The target was the ribosomal silencing factor RsfS from Membranihabitans: MQAKLREKVEYQREELNNFIVDSLQDSKAKDIVKFDLRNLQTPPTDFFIICEADSVTHVKAIAEHVEKDLKVDFHLLPANTDGKNNATWIALDYFTTIVHVFLRETREFYNLEGLWRDAAITEYDNE

The starting binder was a nanobody, numbered sequentially along its chain: QVQLVESGGGSVQAGGSLRLSCAASGKISDDDTMGWFRQAPGKEREGVAALLKRIGKTYYADSVKGRFTVSLDNAKNTVYLQMNSLKPEDTALYYCAALESYIEFLRGGGDSGYWGQGTQVTVSA

Predicted starting complex, target first:
């Protein structure tokens, strides 16, 4: 019973993350990367999904698009959101996964990839 | 109130194709997920294909990826499942469902939504 429940929960995490990536691709986010943090010591969450856009307007649009898709099709609202006003970096906290939408220059500056370099990384195609 | 009626089932040899139809009586909500499910004797019902009407996205079970295609004809209010390269393990009673969301499809459809009565697909070796 516990093994079957864990398998079902793991399936839902993978389907959630795949749906988020699809939503990001649909909204034309660039350079989408997923960080699997589960094997790190004291990880802040299970996954980061990180992407970028070339303008603050596009960063806002991506975040809104992801929020709508998850609300309608997963009945899922973020536990927390941050950065929407300035929109150089928007974070959407979906419990097991935090989505980070960056203005490109802001992504380079904060270098989350370097900070979390020990995570298992998946890169996704643009478009 | 929506009623769903499946058709197009039958017997076919392995490697063959069938096209299932699901005619809806009434408006399918733009937020609905149209799902195809199947149940073989003694097995749990499983989702095989989903179409998210609002965004036009389709999702497939791994066992049918590349072989099955789900589509919607809005003018005819009909959902299709094109099944190619059929295998004996595809033998099952196939159901169409209109579900409130994609998460309901991932949960096996549950007890909610509108369901058809099913159409039998039999694939012989």
């Amino acid at each position: 019973m516990q093994a079957k429940l864990r398998e079902k929960v793991e399936y839902q995490r993978e389907e959630l993350n795949n749906f988020i990536v699809d939503s990001l691709q649909d909204s034309k986010a660039k350079d989408i990367v997923k960080f699997d943090l589960r094997n790190l010591q004291t990880p802040p969450t299970d996954f980061f999904i990180i992407c970028e856009a070339d303008s603050v307007t596009h960063v806002k649009a991506i975040a809104e698009h992801v929020e709508k898709d998850l609300k309608v099709d997963f009945h899922l609202l973020p536990a927390n959101t941050d950065g929407k006003n300035n929109a150089t970096w928007i974070a959407l906290d979906y419990f097991t996964t935090i989505v980070h939408v960056f203005l490109r220059e802001t992504r380079e500056f904060y270098n989350l990839e370097g900070l979390w370099r020990d995570a298992a990384i998946t890169e996704y195609d643009n478009e | 109130q929506v009623q769903l009626v499946e058709s197009g089932g039958g017997s076919v040899q392995a490697g063959g194709s069938l096209r299932l139809s699901c005619a809806a009586s009434g408006k399918i909500s733009d937020d609905d997920t149209m799902g195809w499910f199947r149940q073989a004797p003694g097995k749990e019902r499983e989702g095989v294909a989903a179409l998210l009407k609002r965004i036009g996205k389709t999702y497939y079970a791994d066992s049918v990826k590349g072989r099955f295609t789900v589509s919607l004809d809005n003018a005819k209010n009909t959902v299709y499942l094109q099944m190619n390269s059929l295998k004996p393990e595809d033998t099952a009673l196939y159901y169409c469902a209109a579900l409130e969301s994609y998460i309901e499809f991932l949960r096996g459809g549950g007890d909610s939504g509108y369901w058809g009565q099913g159409t039998q697909v039999t694939v012989s070796a």

All structures and binding effects here were predicted rather than measured, and may be mistaken.

## Variant 1: R54D + Y59N

In the binder's CDR2, R54 formed salt bridges with target D69 and D73 and lay against K68 and V72. Binder Y59 rested on target F19 and hydrogen-bonded to D22. The variant came out far behind the parent in the prediction, with no reliable pose. An aspartate facing two target aspartates would probably be repelled, though losing the tyrosine ring may also have mattered.

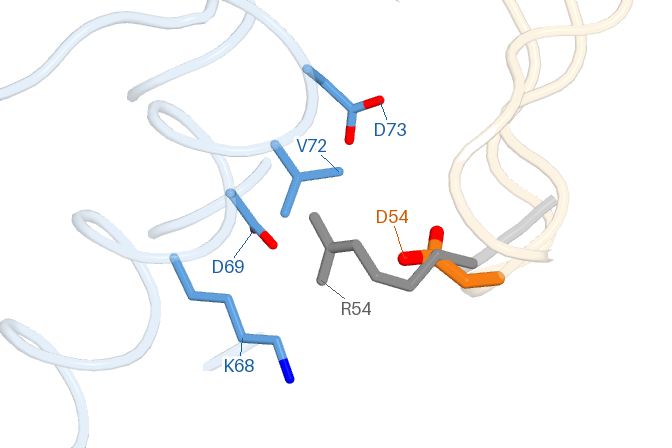
R54D near target K68, D69, V72 and D73, overlaid on the parent's pose, with the old side chain gray, the new one orange and target residues blue. Each close-up shows one of several predicted models, with close polar atoms joined by dashes; a bond that most other predictions lack is treated as absent in the text.

## Variant 2: L52I + I103Y

Binder L52, in CDR2, touched target F19 and D73. I103, in CDR3, leaned on target F74 and made a backbone-to-backbone hydrogen bond with D73. The prediction put this pair far behind and could not place the binder with confidence. Either the shifted branch of isoleucine or the bulk of tyrosine may have spoiled the fit.

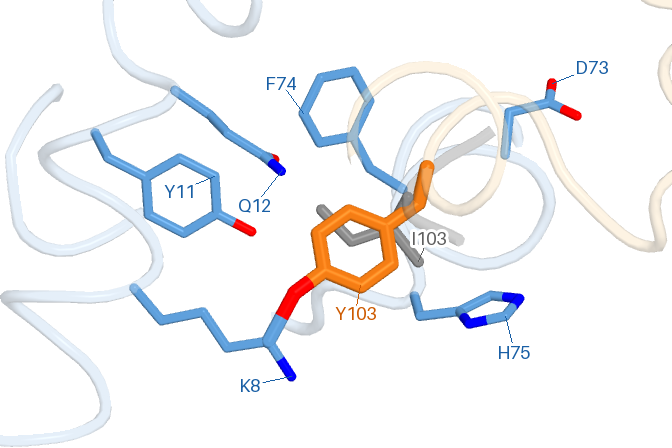
I103Y beside target D73, F74 and H75.

## Variant 3: E100L + Y102D + R107K

In CDR3, binder E100 grazed target V72 and H75, and R107 grazed Q12. Y102 sat against target F19, D73 and F74, sharing a backbone hydrogen bond with D73. The variant came out about level in the prediction, and the parent was kept.

The pose, however, had changed. D102 hydrogen-bonded to target T96, while K107 lay along F74, H75 and L76 and bonded to the F74 backbone. The tie therefore did not show that aspartate could replace tyrosine at the original site.

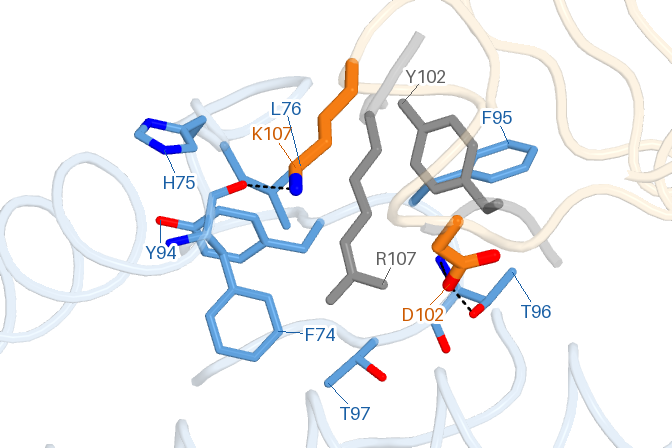
Y102D + R107K near target F74, H75, L76 and T96, with the parent overlaid on the variant's pose.

## Variant 4: Y59N + Y102G

Both binder tyrosines touched target F19, with Y59 also reaching D22 and Y102 reaching D73 and F74. Replacing them left the variant far behind in the prediction, without a convincing pose. Removing two rings probably stripped much of the hydrophobic cover from target F19.

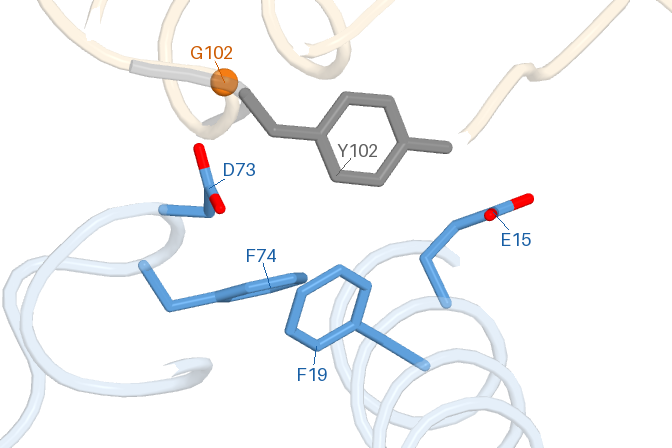
Y102G near target E15, F19, D73 and F74, overlaid on the parent's pose.

## Variant 5: L52M + Y59H + Y102P

All three original binder residues contacted target F19. This variant also came out far behind, and the prediction settled on no dependable pose. Proline lacks a backbone NH and restricts loop shape, so it may have disturbed the pairing with target D73, but its effect could not be separated from the other two.

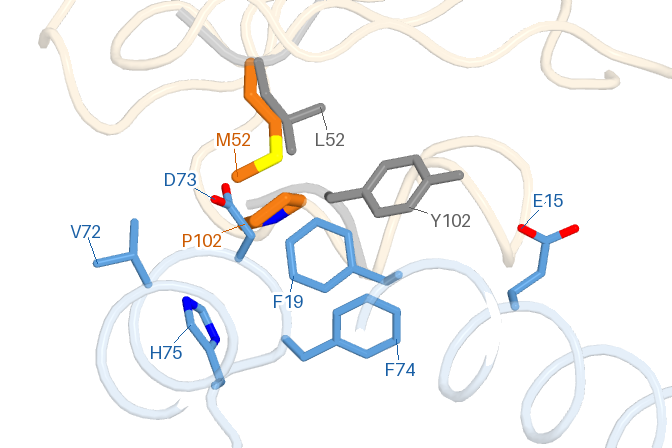
Y102P + L52M near target F19, D73 and F74, overlaid on the parent's pose.

## Variant 6: K57R + I103R + R107Q

Binder K57, in CDR2, had one salt bridge, to target D26. I103 contacted target D73 and F74, and R107 only brushed Q12. The variant came out ahead in the prediction and became the parent.

R57 bridged both target D26 and D69 and lay against D22. R103 kept the earlier contacts and added a hydrogen bond to the target H75 backbone, while Q107 made no lasting contact. Binder Y59 gained packing on target D22, and I55 lost its contact with F19. Arginine's broad charged tip plausibly suited the cluster of aspartates, although no substitution was tested alone.

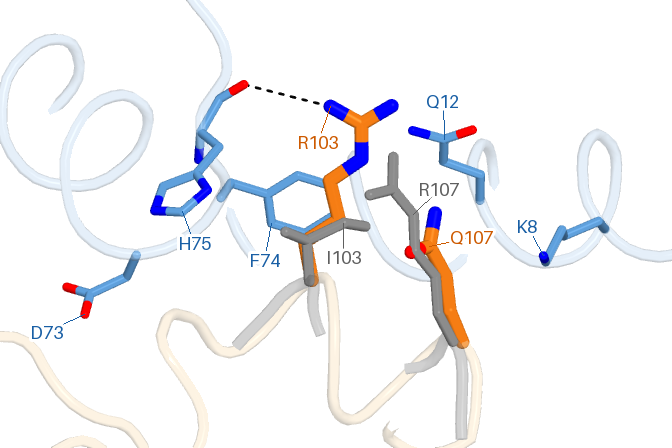
I103R + R107Q near target Q12, D73, F74 and H75.

## Variant 7: R57K + Y59R + S101F

Binder R57 spanned target D26 and D69, Y59 touched F19 and D22, and S101 in CDR3 sat against D73 and H75. In the prediction the variant fell far behind, and no trustworthy pose emerged. Lysine at 57 had worked in the starting pose, so the likelier causes were the loss of the Y59 ring or crowding by F101.

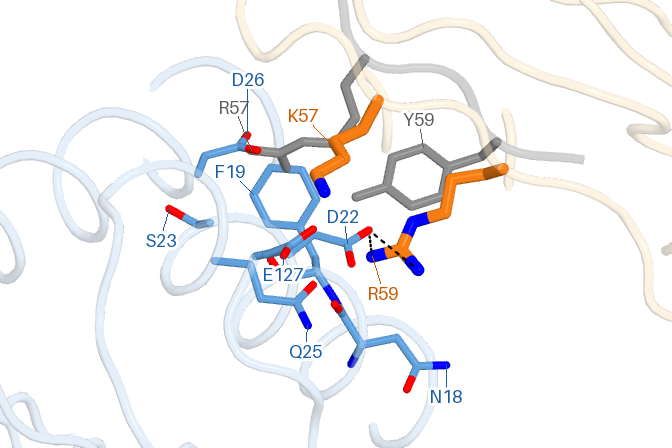
R57K + Y59R near target F19, D22 and D26.

## Variant 8: R103L + E104R

Binder R103 lay on target F74 and bonded to the backbones of D73 and H75, whereas E104 had no stable contact. The prediction came out roughly even, so the parent stayed.

L103 kept the backbone bond to target D73 and packed against F74 and H75, and R104 remained unengaged. Binder S101 gained a hydrogen bond to target H75, and Y102's bond to D73 was no longer backbone-to-backbone. A positive charge at 103 thus seemed dispensable.

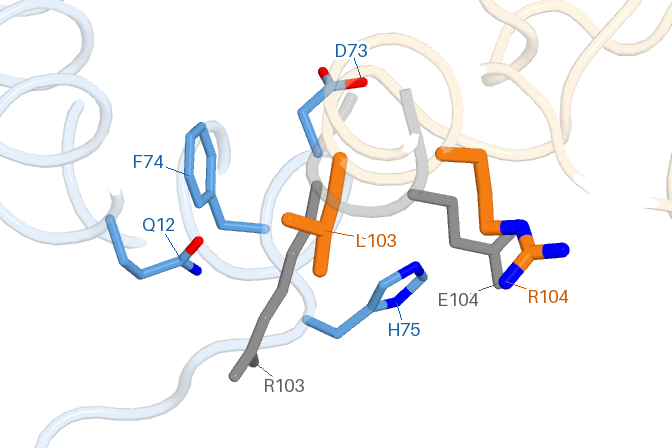
R103L + E104R near target Q12, D73, F74 and H75.

## Variant 9: Y102L + R103L

These binder neighbors both touched target F74 and bonded to the D73 backbone, and Y102 also covered F19. The variant came out far behind in the prediction, with its placement uncertain. Since R103L had been tolerated in variant 8, Y102L was the likelier cause: leucine may be too small to span the target's two phenylalanines.

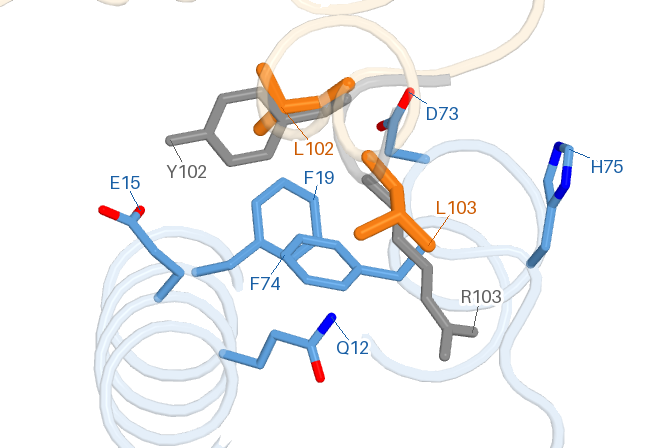
Y102L + R103L near target F19, D73, F74 and H75.

## Variant 10: R103L + F105W

Binder R103 contacted target D73, F74 and H75, while F105, also in CDR3, had no persistent contact. The prediction placed this variant ahead, and it became the parent.

L103 retained the backbone bond to target D73 and the packing on F74, and binder S101 again hydrogen-bonded to H75. W105 stayed off the target, so the contacts did not explain why this variant did better than variant 8. Tryptophan may have helped shape the loop.

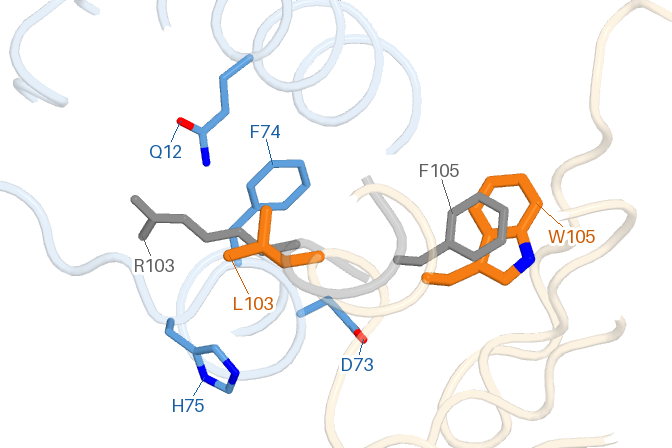
R103L + F105W near target Q12, D73, F74 and H75.

## Variant 11: L52T + L103V + Q107K

Binder L52 touched target F19 and D73, L103 contacted D73 and F74, and Q107 skimmed Q12. This combination came out far behind in the prediction and lacked a credible pose. Shortening both leucines probably weakened the packing on the target's aromatic rings.

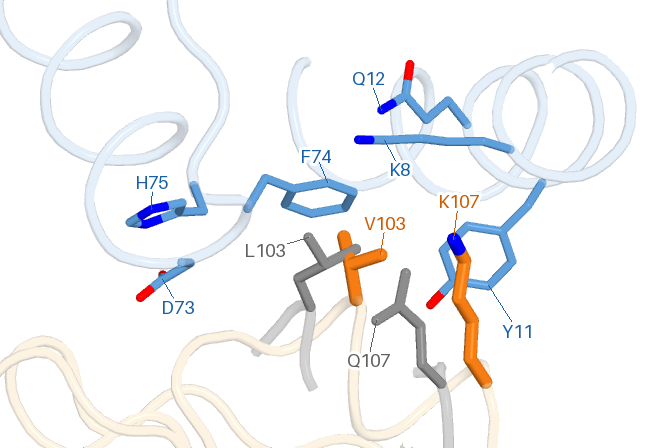
L103V + Q107K near target Q12, D73 and F74.

## Variant 12: R57K + Y59I

Binder R57 paired with target D26 and D69, while Y59 packed on F19 and hydrogen-bonded to D22. The prediction left the variant far behind, again without a secure pose. Isoleucine offers neither a ring nor a hydroxyl, and lysine may have given up the second salt bridge.

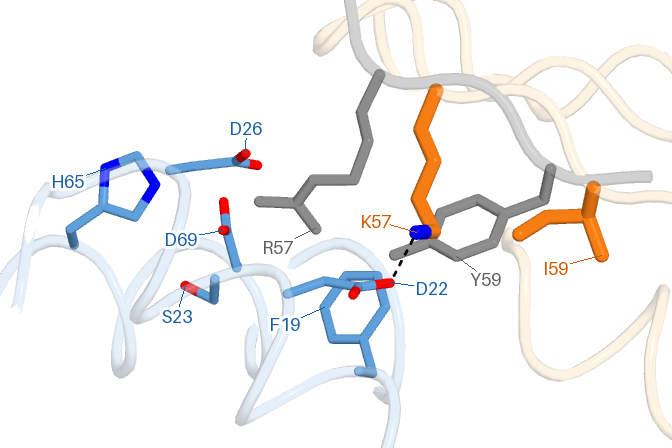
R57K + Y59I near target F19, D22, D26 and D69.

## Variant 13: R57N + L103V

Binder R57 engaged target D22, D26 and D69, and L103 contacted D73 and F74. The variant came out far behind in the prediction.

N57 made only a hydrogen bond to target D26. V103 kept the D73 backbone bond and the F74 contact, and also touched target V9. The loss of both salt bridges at 57 was the more evident explanation, though valine could have contributed.

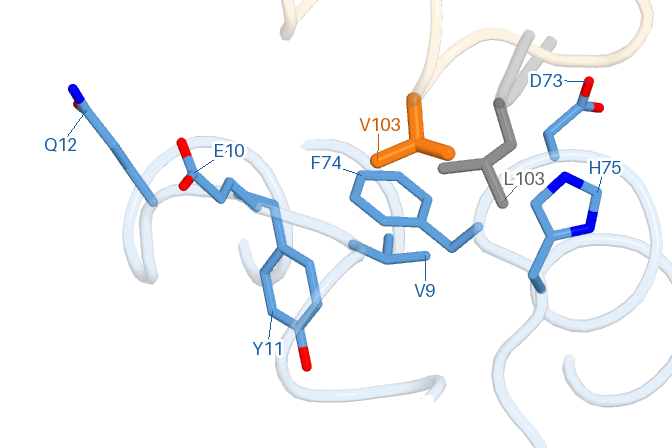
L103V near target V9, D73 and F74.

## Variant 14: L52R + Y102L

Both original binder residues packed on target F19 and D73, and Y102 also reached F74. In the prediction, the variant finished far behind the parent.

R52 formed salt bridges with target D69 and D73, but binder R54 lost its bridge to D73 and its contact with V72, and R57 traded D69 for D22. L102 no longer touched target F74. The added arginine apparently competed with its neighbors for the same aspartates, while the aromatic packing shrank.

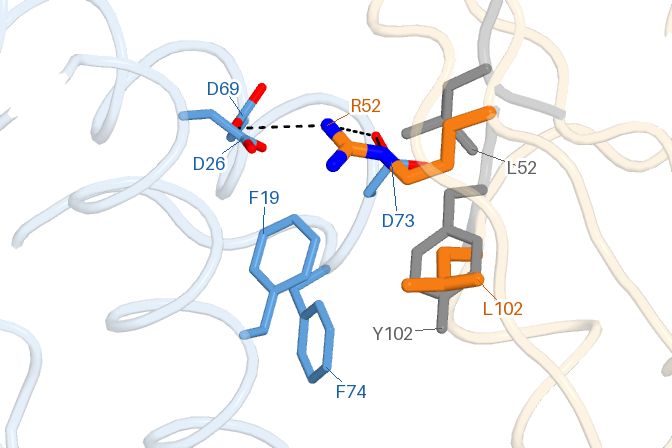
Y102L + L52R near target F19, D69, D73 and F74.

## Variant 15: L52T + S101G + Q107H

Binder L52 lay on target F19 and D73, S101 touched D73 and hydrogen-bonded to H75, and Q107 had only a glancing contact with Q12. The variant came out far behind in the prediction, with no well-defined pose. Threonine may have covered F19 poorly, while glycine removed the serine hydroxyl and could have loosened CDR3.

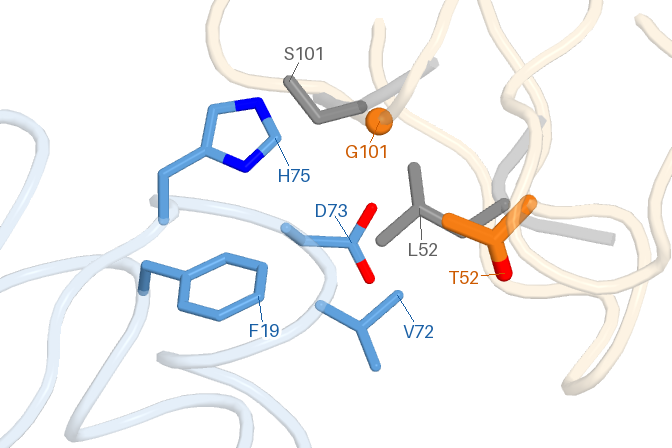
S101G + L52T near target F19, D73 and H75, overlaid on the parent's pose.

## What the predictions favor

The best design was variant 10, which carried K57R + I103L + F105W + R107Q relative to the start. It came out far ahead of the starting nanobody in the prediction, with moderate confidence in its interface.

Its sequence was: QVQLVESGGGSVQAGGSLRLSCAASGKISDDDTMGWFRQAPGKEREGVAALLKRIGRTYYADSVKGRFTVSLDNAKNTVYLQMNSLKPEDTALYYCAALESYLEWLQGGGDSGYWGQGTQVTVSA

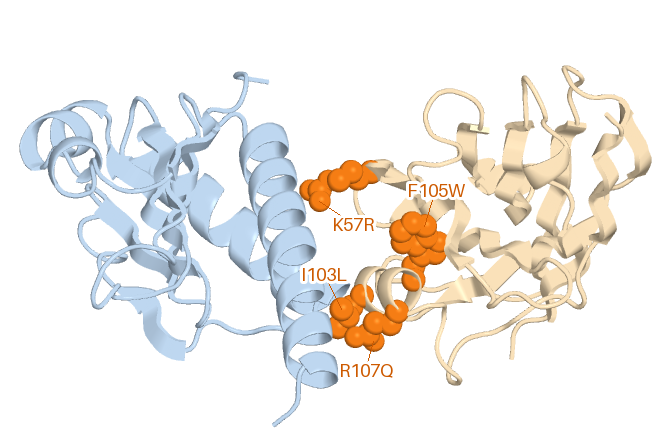
The final complex, with the target pale blue, the binder pale orange and side chains that differ from the start as orange spheres.

The predictions favored hydrophobic cover for target F19 and F74, supplied by binder L52, Y59, Y102, L103 and L106. The tyrosines also made hydrogen bonds, Y59 to target D22 and Y102 to D73. For the neighboring acidic patch, they favored arginines at binder 54 and 57, bridging target D26, D69 and D73. In CDR3, they favored a small polar S101 beside target H75 and a backbone bond from binder 103 to target D73, which several side chains supported. Tryptophan at binder 105 accompanied a gain without a steady target contact.

With the caveat that substitutions always came in groups, the predictions argued against replacing binder L52 or Y59, shrinking Y102 within this pose, removing the positive charge at 54 or 57, or crowding another arginine onto aspartates that already had partners.